Researcher: The target is a cyanobacterial ribosomal protein N-acetylase, an acetyltransferase.

Target sequence: MFHCEVSDVHELRLLDLRDDRELFALTDANRGNLRQWLPWLDSIERVDDTRRFIATTQQQFAHEEGFVAAICYGSKSNLSEQRKIVGTIGLNWIDRANRIGYIGYWLAPSHRGRGIMSASCQSLIDYAFSGLNLNRLVIACACENHRSRAIPERLGFKCEGVARDAEWLYDRFVDHDVYTLLAREWKGQNIE

Starting minibinder: MTLKELIEELREALENNGDAFEIIELLFEILREIEENGNEDELSDEEREIIDRAKAIAMTMNSQ

In silico complex, binder last:
């Protein structure tokens, strides 16, 4: 099972069916902000919709097709800062034949600007290259989504170009910048 | 459901500007069918394009 203790206050773990109410509440409370780039939120109207999403991600993980982890933040021992789900990160799709993973992530506005997503991505990348033996990781971001683009830029991904009209977003086509990272480029320290 | 029937369901989901979860589930069912039966060579160019559109959605579903 995928689990990563990133720090004393930061954990990544697979979504579980018991997370349905907490995850729904988080997305519902932040719907206005998150739907700017995540149009699928319009299909999440009730806790049961979130529960079906979680079940789908569990099936994808079992088939090695992808997975979604909860980003959990807070103290284990401090009730006023109790560890809570603050976002998700994972592999939207694993192309096993070509050893490629497609990274997706989002973070609640209240927890942005704290290095949480960068640290989460580093842990995911480590797992994808060493645990899943992938070779190439891809982050595609809408060109105008500067917050999302900042993550691969900070982590040293290369921008390979623009996928024109890559996504129909509500009422318009948007371009995606395509960022990539190869296993041999990560940390530069994998000798032999 | 046959591979061709699954692809037609996927086309309808895509054309309805559809439920991304339905599109993703159909895509992975199609990919499993191809892997099990090796019938990919029977697909028309149009059917391959439908699958490619769903792959593009899967690649970016949770991208912010």
């Amino acid at each position: 099972m995928f689990h990563c203790e990133v720090s004393d206050v930061h954990e990544l773990r697979l979504l579980d069916l018991r997370d349905d109410r907490e995850l729904f509440a988080l997305t519902d409370a932040n719907r206005g902000n998150l739907r700017q780039w995540l149009p699928w939120l319009d299909s999440i109207e009730r806790v049961d919709d979130t529960r079906r999403f979680i079940a789908t991600t569990q099936q994808q993980f079992a088939h090695e097709e992808g997975f979604v982890a909860a980003i959990c933040y807070g103290s284990k021992s401090n009730l006023s800062e109790q560890r809570k789900i603050v976002g998700t990160i994972g592999l939207n799709w694993i192309d096993r034949a070509n050893r490629i993973g497609y990274i997706g992530y989002w973070l609640a506005p209240s927890h942005r600007g704290r290095g949480i997503m960068s640290a989460s991505c580093q842990s995911l990348i480590d797992y994808a290259f060493s645990g899943l033996n992938l070779n190439r990781l891809v982050i595609a971001c809408a060109c105008e989504n500067h917050r999302s683009r900042a993550i691969p830029e900070r982590l040293g991904f290369k921008c390979e170009g623009v996928a024109r009209d890559a996504e129909w977003l509500y009422d318009r086509f948007v371009d995606h910048d395509v960022y990539t990272l190869l296993a041999r480029e990560w940390k530069g320290q994998n000798i032999e | 459901m046959t591979l061709k029937e699954l692809i037609e369901e996927l086309r309808e989901a895509l054309e309805n500007n559809g439920d991304a979860f339905e599109i993703i589930e159909l895509l992975f069912e199609i990919l499993r069918e191809i892997e099990e039966n090796g019938n990919e060579d029977e697909l028309s160019d149009e059917e391959r394009e439908i699958i490619d559109r769903a792959k593009a959605i899967a690649m970016t579903m949770n991208s912010q």

Modeller: All structures and binding effects here are computer predictions, not measurements.

Researcher: What does p.Lys55Asp + p.Asn62Glu do?

Modeller: It scores far below the starting design, with no reliable pose. Binder Lys55 originally rests against target Trp93, while Asn62 hydrogen-bonds to target Trp40, Asn92 and the Tyr105 backbone. These partly aromatic surroundings may suit acids poorly, but neither change is isolated.

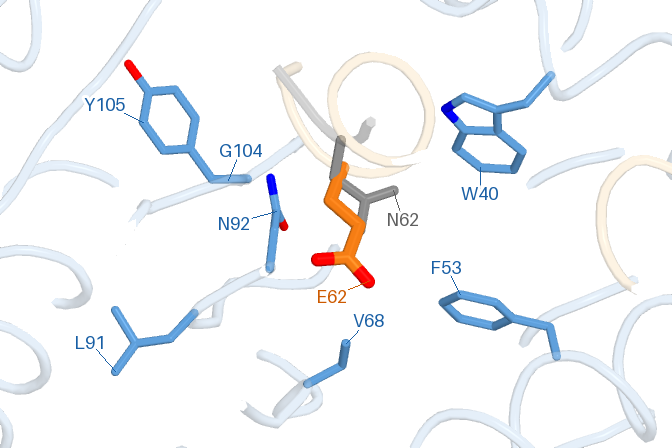
p.Asn62Glu near target Trp40, Asn92 and Tyr105, with the old side chain gray, the new orange and target residues blue. Each close-up shows one of several predicted models, with close polar atoms joined by dashes; the discussion ignores those that don't recur across predictions.

Researcher: And p.Phe21Leu + p.Arg32Ser?

Modeller: This pair is expected to reduce affinity sharply, and its placement is uncertain. On the binder's second helix, Phe21 lies against target Trp40, Ile44 and Phe53, and Arg32 forms a salt bridge with target Glu65. Leucine remains hydrophobic, whereas serine cannot supply that charge.

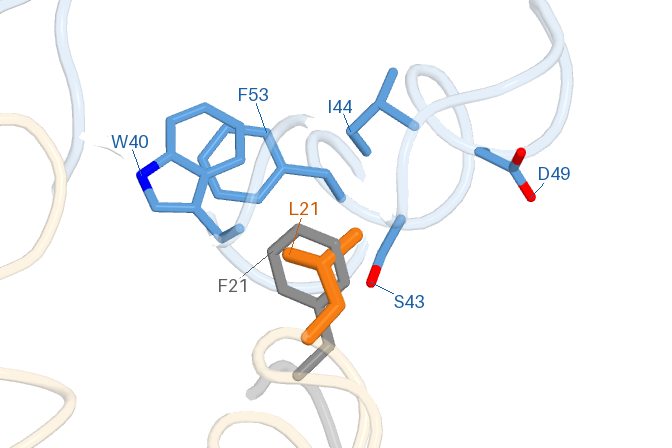
p.Phe21Leu beside target Trp40, Ile44 and Phe53.

Researcher: What about p.Ser63Pro, in the binder's tail?

Modeller: It is inferior by the score, without a dependable pose. Ser63 only grazes the target around Asn92 and Ala140, so lost contacts explain little. Proline may restrict the tail's backbone unfavorably.

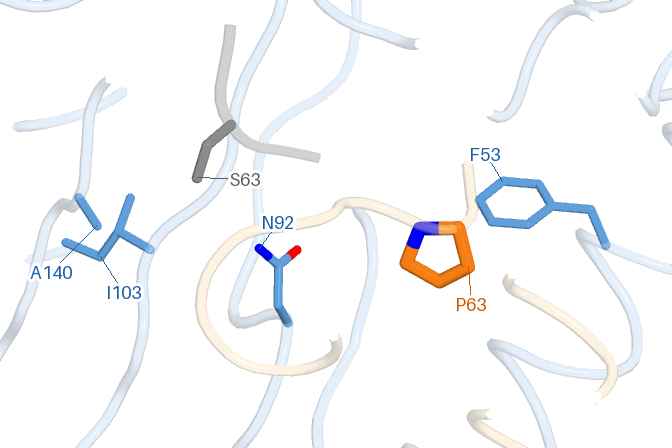
p.Ser63Pro overlaid on the earlier pose, near target Asn92 and Ala140.

Researcher: How does p.Phe28His + p.Ala58Asn + p.Met61His + p.Asn62Leu fare?

Modeller: It scores far below the start and cannot be placed confidently. Binder Phe28 and Met61, which touch target Trp93 and Trp40 respectively, become more polar, as does the lightly engaged Ala58. Position 62 loses its hydrogen-bonding amide. Any of these could contribute.

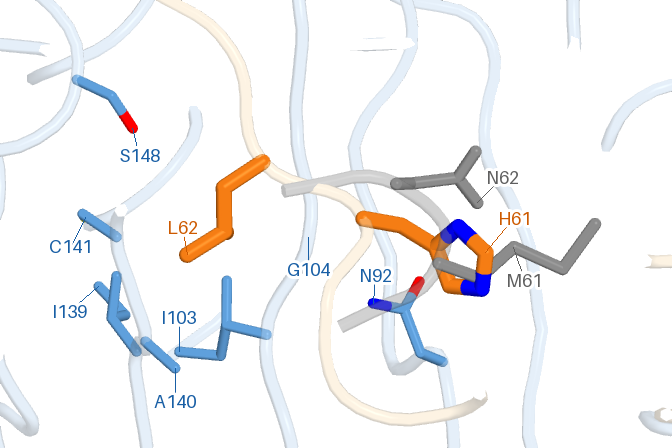
p.Asn62Leu + p.Met61His overlaid on the earlier pose, near target Asn92, Ile103 and Gly104.

Researcher: What happens with p.Ala58Ile?

Modeller: The score is essentially unchanged. Where alanine on the binder's third helix merely brushes target Asn92, isoleucine presses against it and adds a backbone hydrogen bond. The extra contact brings no evident benefit, and alanine stays.

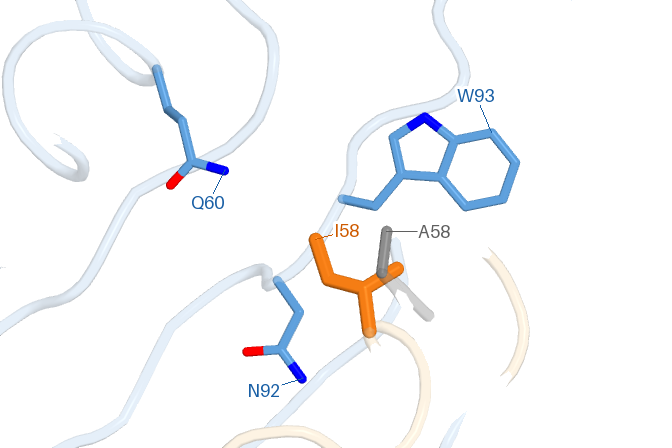
p.Ala58Ile beside target Gln60, Asn92 and Trp93.

Researcher: And p.Phe21Met?

Modeller: It scores level with the start and is not adopted. Methionine keeps the contact with target Phe53 but loses Trp40 and Ile44, suggesting that a hydrophobic chain can replace the ring.

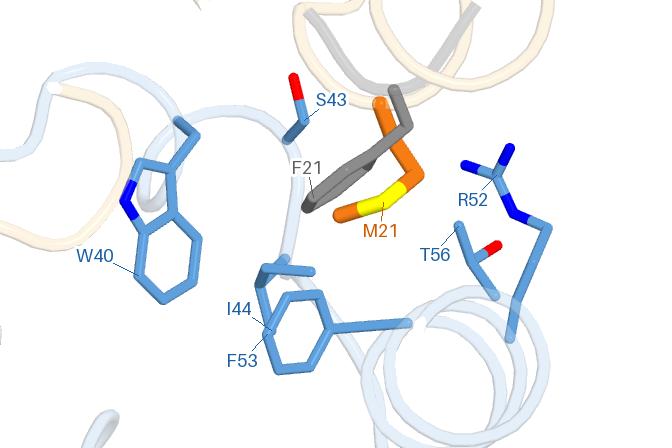
p.Phe21Met near target Trp40, Ile44 and Phe53.

Researcher: What comes of p.Ile24Pro + p.Arg32Leu?

Modeller: A large drop in affinity is expected, and no trustworthy pose emerges. Binder Ile24 hardly reaches target Gln60, but proline could distort its helix. Leucine also cannot replace Arg32's salt bridge to target Glu65, so either change could be responsible.

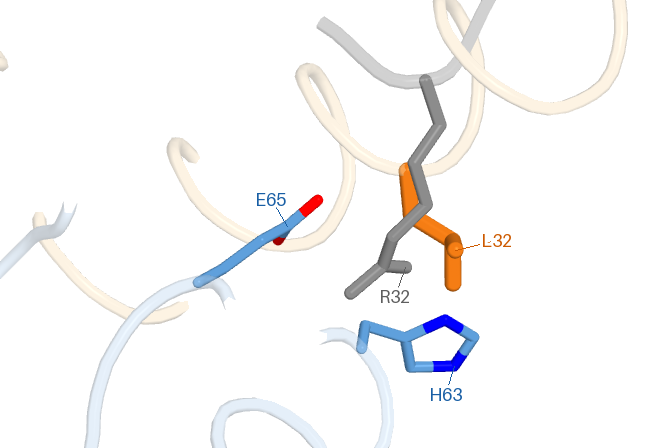
p.Arg32Leu beside target His63 and Glu65.

Researcher: What about p.Met61Phe + p.Ser63Asn?

Modeller: It scores above the start and becomes the current lead. Binder Phe61 keeps methionine's packing and backbone hydrogen bond with target Trp40 and also reaches Phe53. Unlike the loosely placed serine, Asn63 hydrogen-bonds to target Asn92 and the Ala140 backbone. Both aromatic packing and polar anchoring plausibly help.

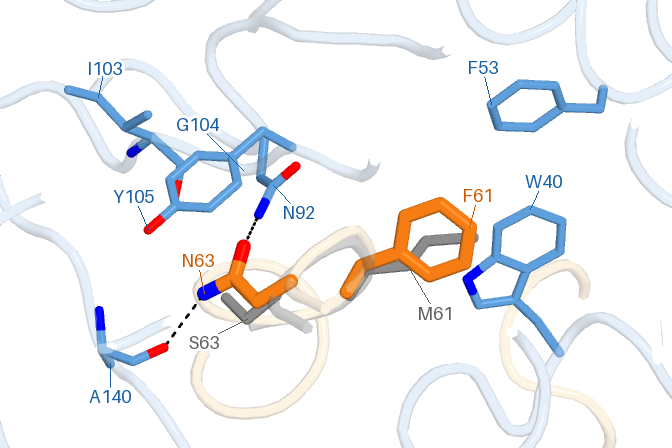
p.Ser63Asn + p.Met61Phe among target Trp40, Phe53, Asn92 and Ala140.

Researcher: How does p.Met59Lys compare?

Modeller: It is superior by the score and carries forward. Like methionine, lysine lies against target Trp93 and Tyr102, with a backbone hydrogen bond to Asn92. Its charged tip could favor aromatic rings, but these unchanged contacts do not explain the gain.

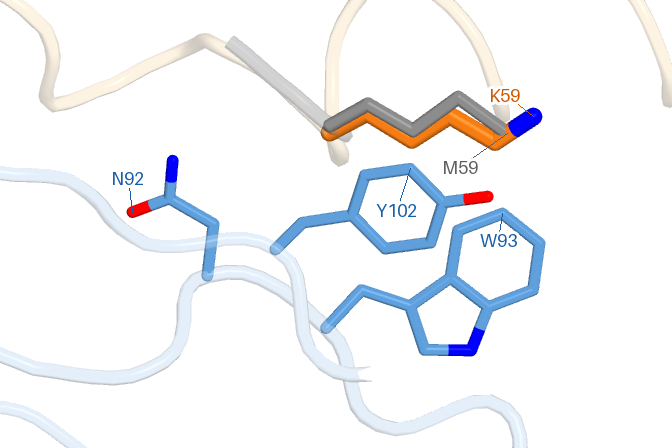
p.Met59Lys beside target Asn92, Trp93 and Tyr102.

Researcher: And p.Glu35Tyr + p.Asn62Tyr?

Modeller: This design scores far below the current lead. Binder position 35 loses its salt bridge to target Arg96. Asn62, now hydrogen-bonded to target Thr88 and Trp106, trades those bonds for tyrosine packing around Trp40, Phe53 and Val68. Added bulk apparently cannot offset the lost polar pairings.

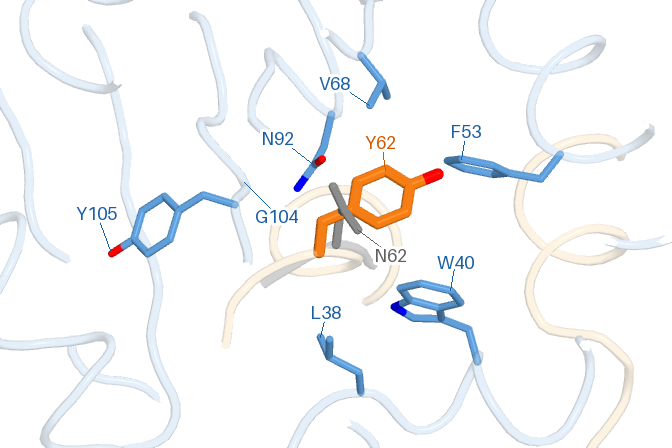
p.Asn62Tyr among target Trp40, Phe53 and Val68.

Researcher: What does p.Glu25Gln + p.Asn62Lys do?

Modeller: It is expected to reduce affinity greatly. Binder Glu25's salt bridge to target Arg52 and hydrogen bond to Thr56 give way to a bond with Gln59. Lys62 bonds to target Asn92 instead of Thr88 and Trp106, and the neighboring tail residues lose hydrogen bonds. The charge loss and tail disturbance could both matter.

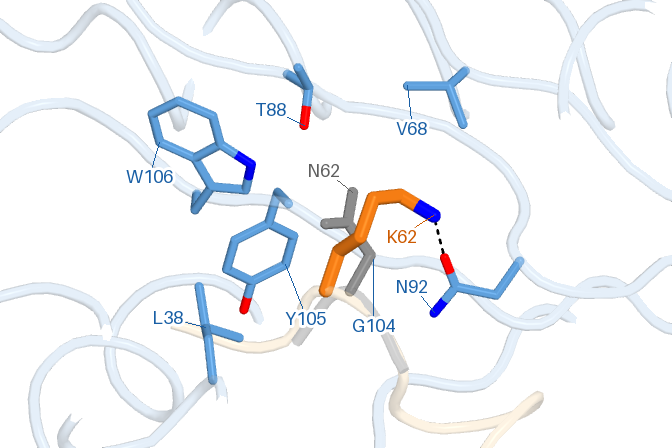
p.Asn62Lys near target Thr88, Asn92 and Trp106.

Researcher: What about p.Ala58Lys?

Modeller: It scores below the current lead. Lysine reaches further than alanine, touching target Trp93 and hydrogen-bonding to Gln60 and the Asn92 backbone. However, binder Glu25 loses target Thr56, and binder Phe28 loses Glu65. Since isoleucine is tolerated, lysine's length or charge may unsettle the neighboring helix.

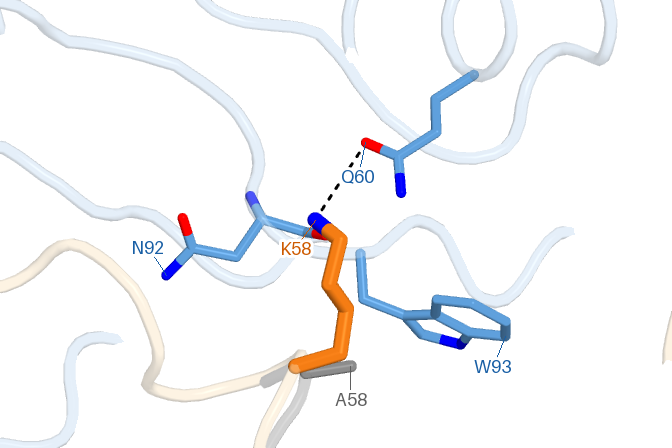
p.Ala58Lys beside target Gln60, Asn92 and Trp93.

Researcher: And p.Phe28Leu?

Modeller: It is far inferior by the score. Leucine retains phenylalanine's contacts with target Gln60 and Glu65 but misses Trp93, while binder Gln64 loses hydrogen bonds to target Leu107, Asn145 and Ser148. In this setting, the smaller side chain may alter how the binder sits.

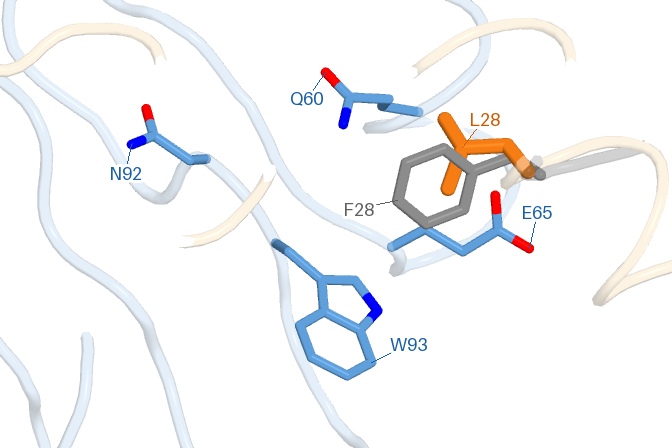
p.Phe28Leu near target Gln60, Glu65 and Trp93.

Researcher: How does p.Asn17His + p.Phe28Leu + p.Leu31Val + p.Thr60Ile fare?

Modeller: Together they are expected to enhance affinity, and all four join the current lead. Binder His17 meets target Trp168, where asparagine has no lasting contact. Ile60 keeps threonine's contact with target His176 and adds Glu167. Val31 stays against target Trp93, which Leu28 now reaches too. Leucine's effect therefore seems to depend on its companions, though none can be credited individually.

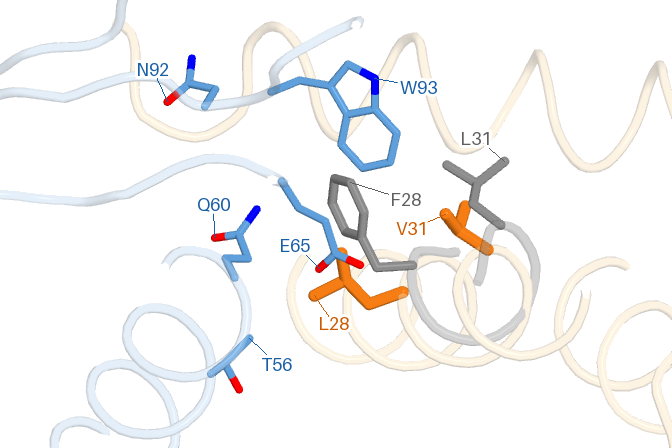
p.Phe28Leu + p.Leu31Val near target Gln60, Glu65 and Trp93.

Researcher: What about p.Ala20Pro + p.Asn62His?

Modeller: It scores far below the current lead, with no convincing pose. Binder Ala20 only skims target Trp40, but proline may strain its helix. Histidine may not reproduce Asn62's bonds to target Thr88 and Trp106.

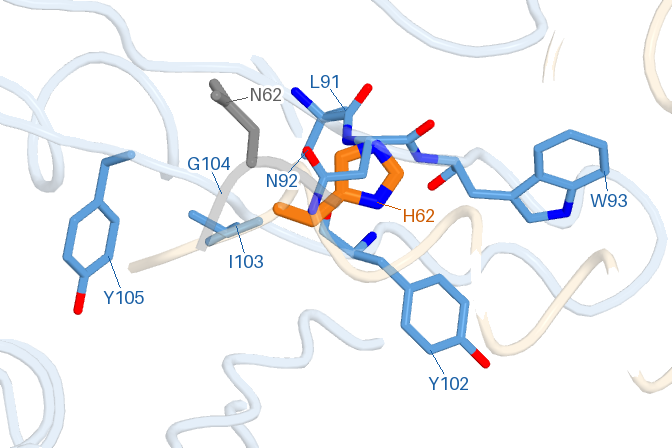
p.Asn62His overlaid on the earlier pose, near target Asn92, Gly104 and Tyr105.

Researcher: And p.Phe21Leu alone?

Modeller: Predicted affinity holds steady, and phenylalanine stays. Leucine keeps target Ile44 and Phe53 but loses Trp40, which binder Phe61 now touches. This points toward p.Arg32Ser as the trouble in the earlier pair, although the background differs.

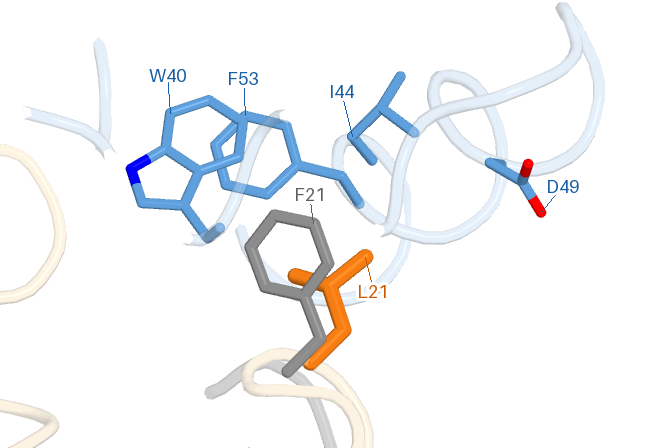
p.Phe21Leu beside target Trp40, Ile44 and Phe53.

Researcher: What does p.Gln64Glu do?

Modeller: It scores on a par with the current lead and is not kept. Glutamate preserves glutamine's hydrogen bonds with target Tyr105, Leu107, Asn145 and Ser148, adding a salt bridge to Arg112 and contact with Trp37 and Leu38. The cost of shedding water from a charge may cancel those gains.

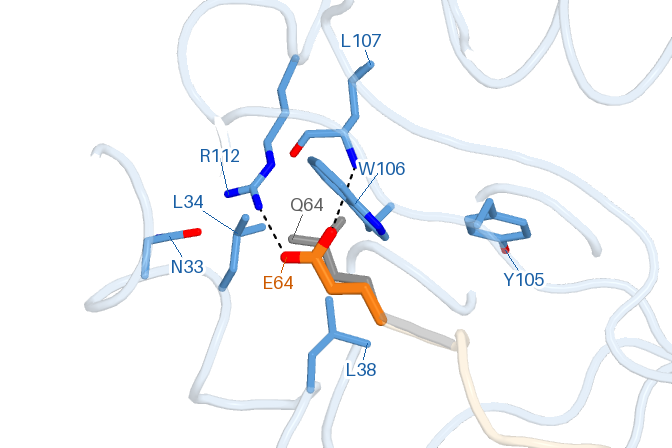
p.Gln64Glu near target Leu38, Tyr105, Leu107 and Arg112.

Researcher: Which design is best overall?

Modeller: The one carrying p.Asn17His + p.Phe28Leu + p.Leu31Val + p.Met59Lys + p.Thr60Ile + p.Met61Phe + p.Ser63Asn. It scores far above the start, with a confidently predicted interface.

Its sequence: MTLKELIEELREALENHGDAFEIIELLLEIVREIEENGNEDELSDEEREIIDRAKAIAKIFNNQ

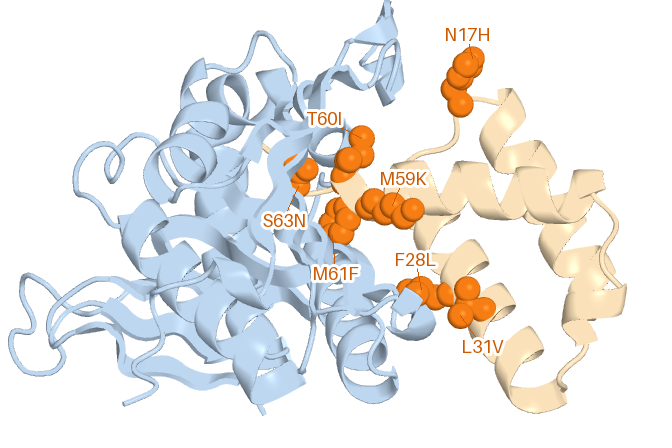
The final complex, with the target pale blue, the binder pale orange and changed side chains as orange spheres.

Researcher: What does this target want from a binder?

Modeller: The predictions favor covering target Trp93 with binder Leu28, Val31 and the long chains of Lys55 and Lys59. Near target Trp40 and Phe53, they favor Phe61 and a hydrophobic residue at 21, where phenylalanine, methionine and leucine all serve. His17 and Ile60 extend the contact to target Trp168 and His176.

The favored design also pairs binder Glu25, Arg32 and Glu35 with target Arg52, Glu65 and Arg96, respectively. Its tail anchors through hydrogen bonds from Asn62, Asn63 and either glutamine or glutamate at 64.

The predictions argue against replacing Asn62, removing those charges or putting proline in the second helix, though those changes appear only in combinations. They also disfavor proline at 63, lysine at 58, and leucine at 28 without its companion changes.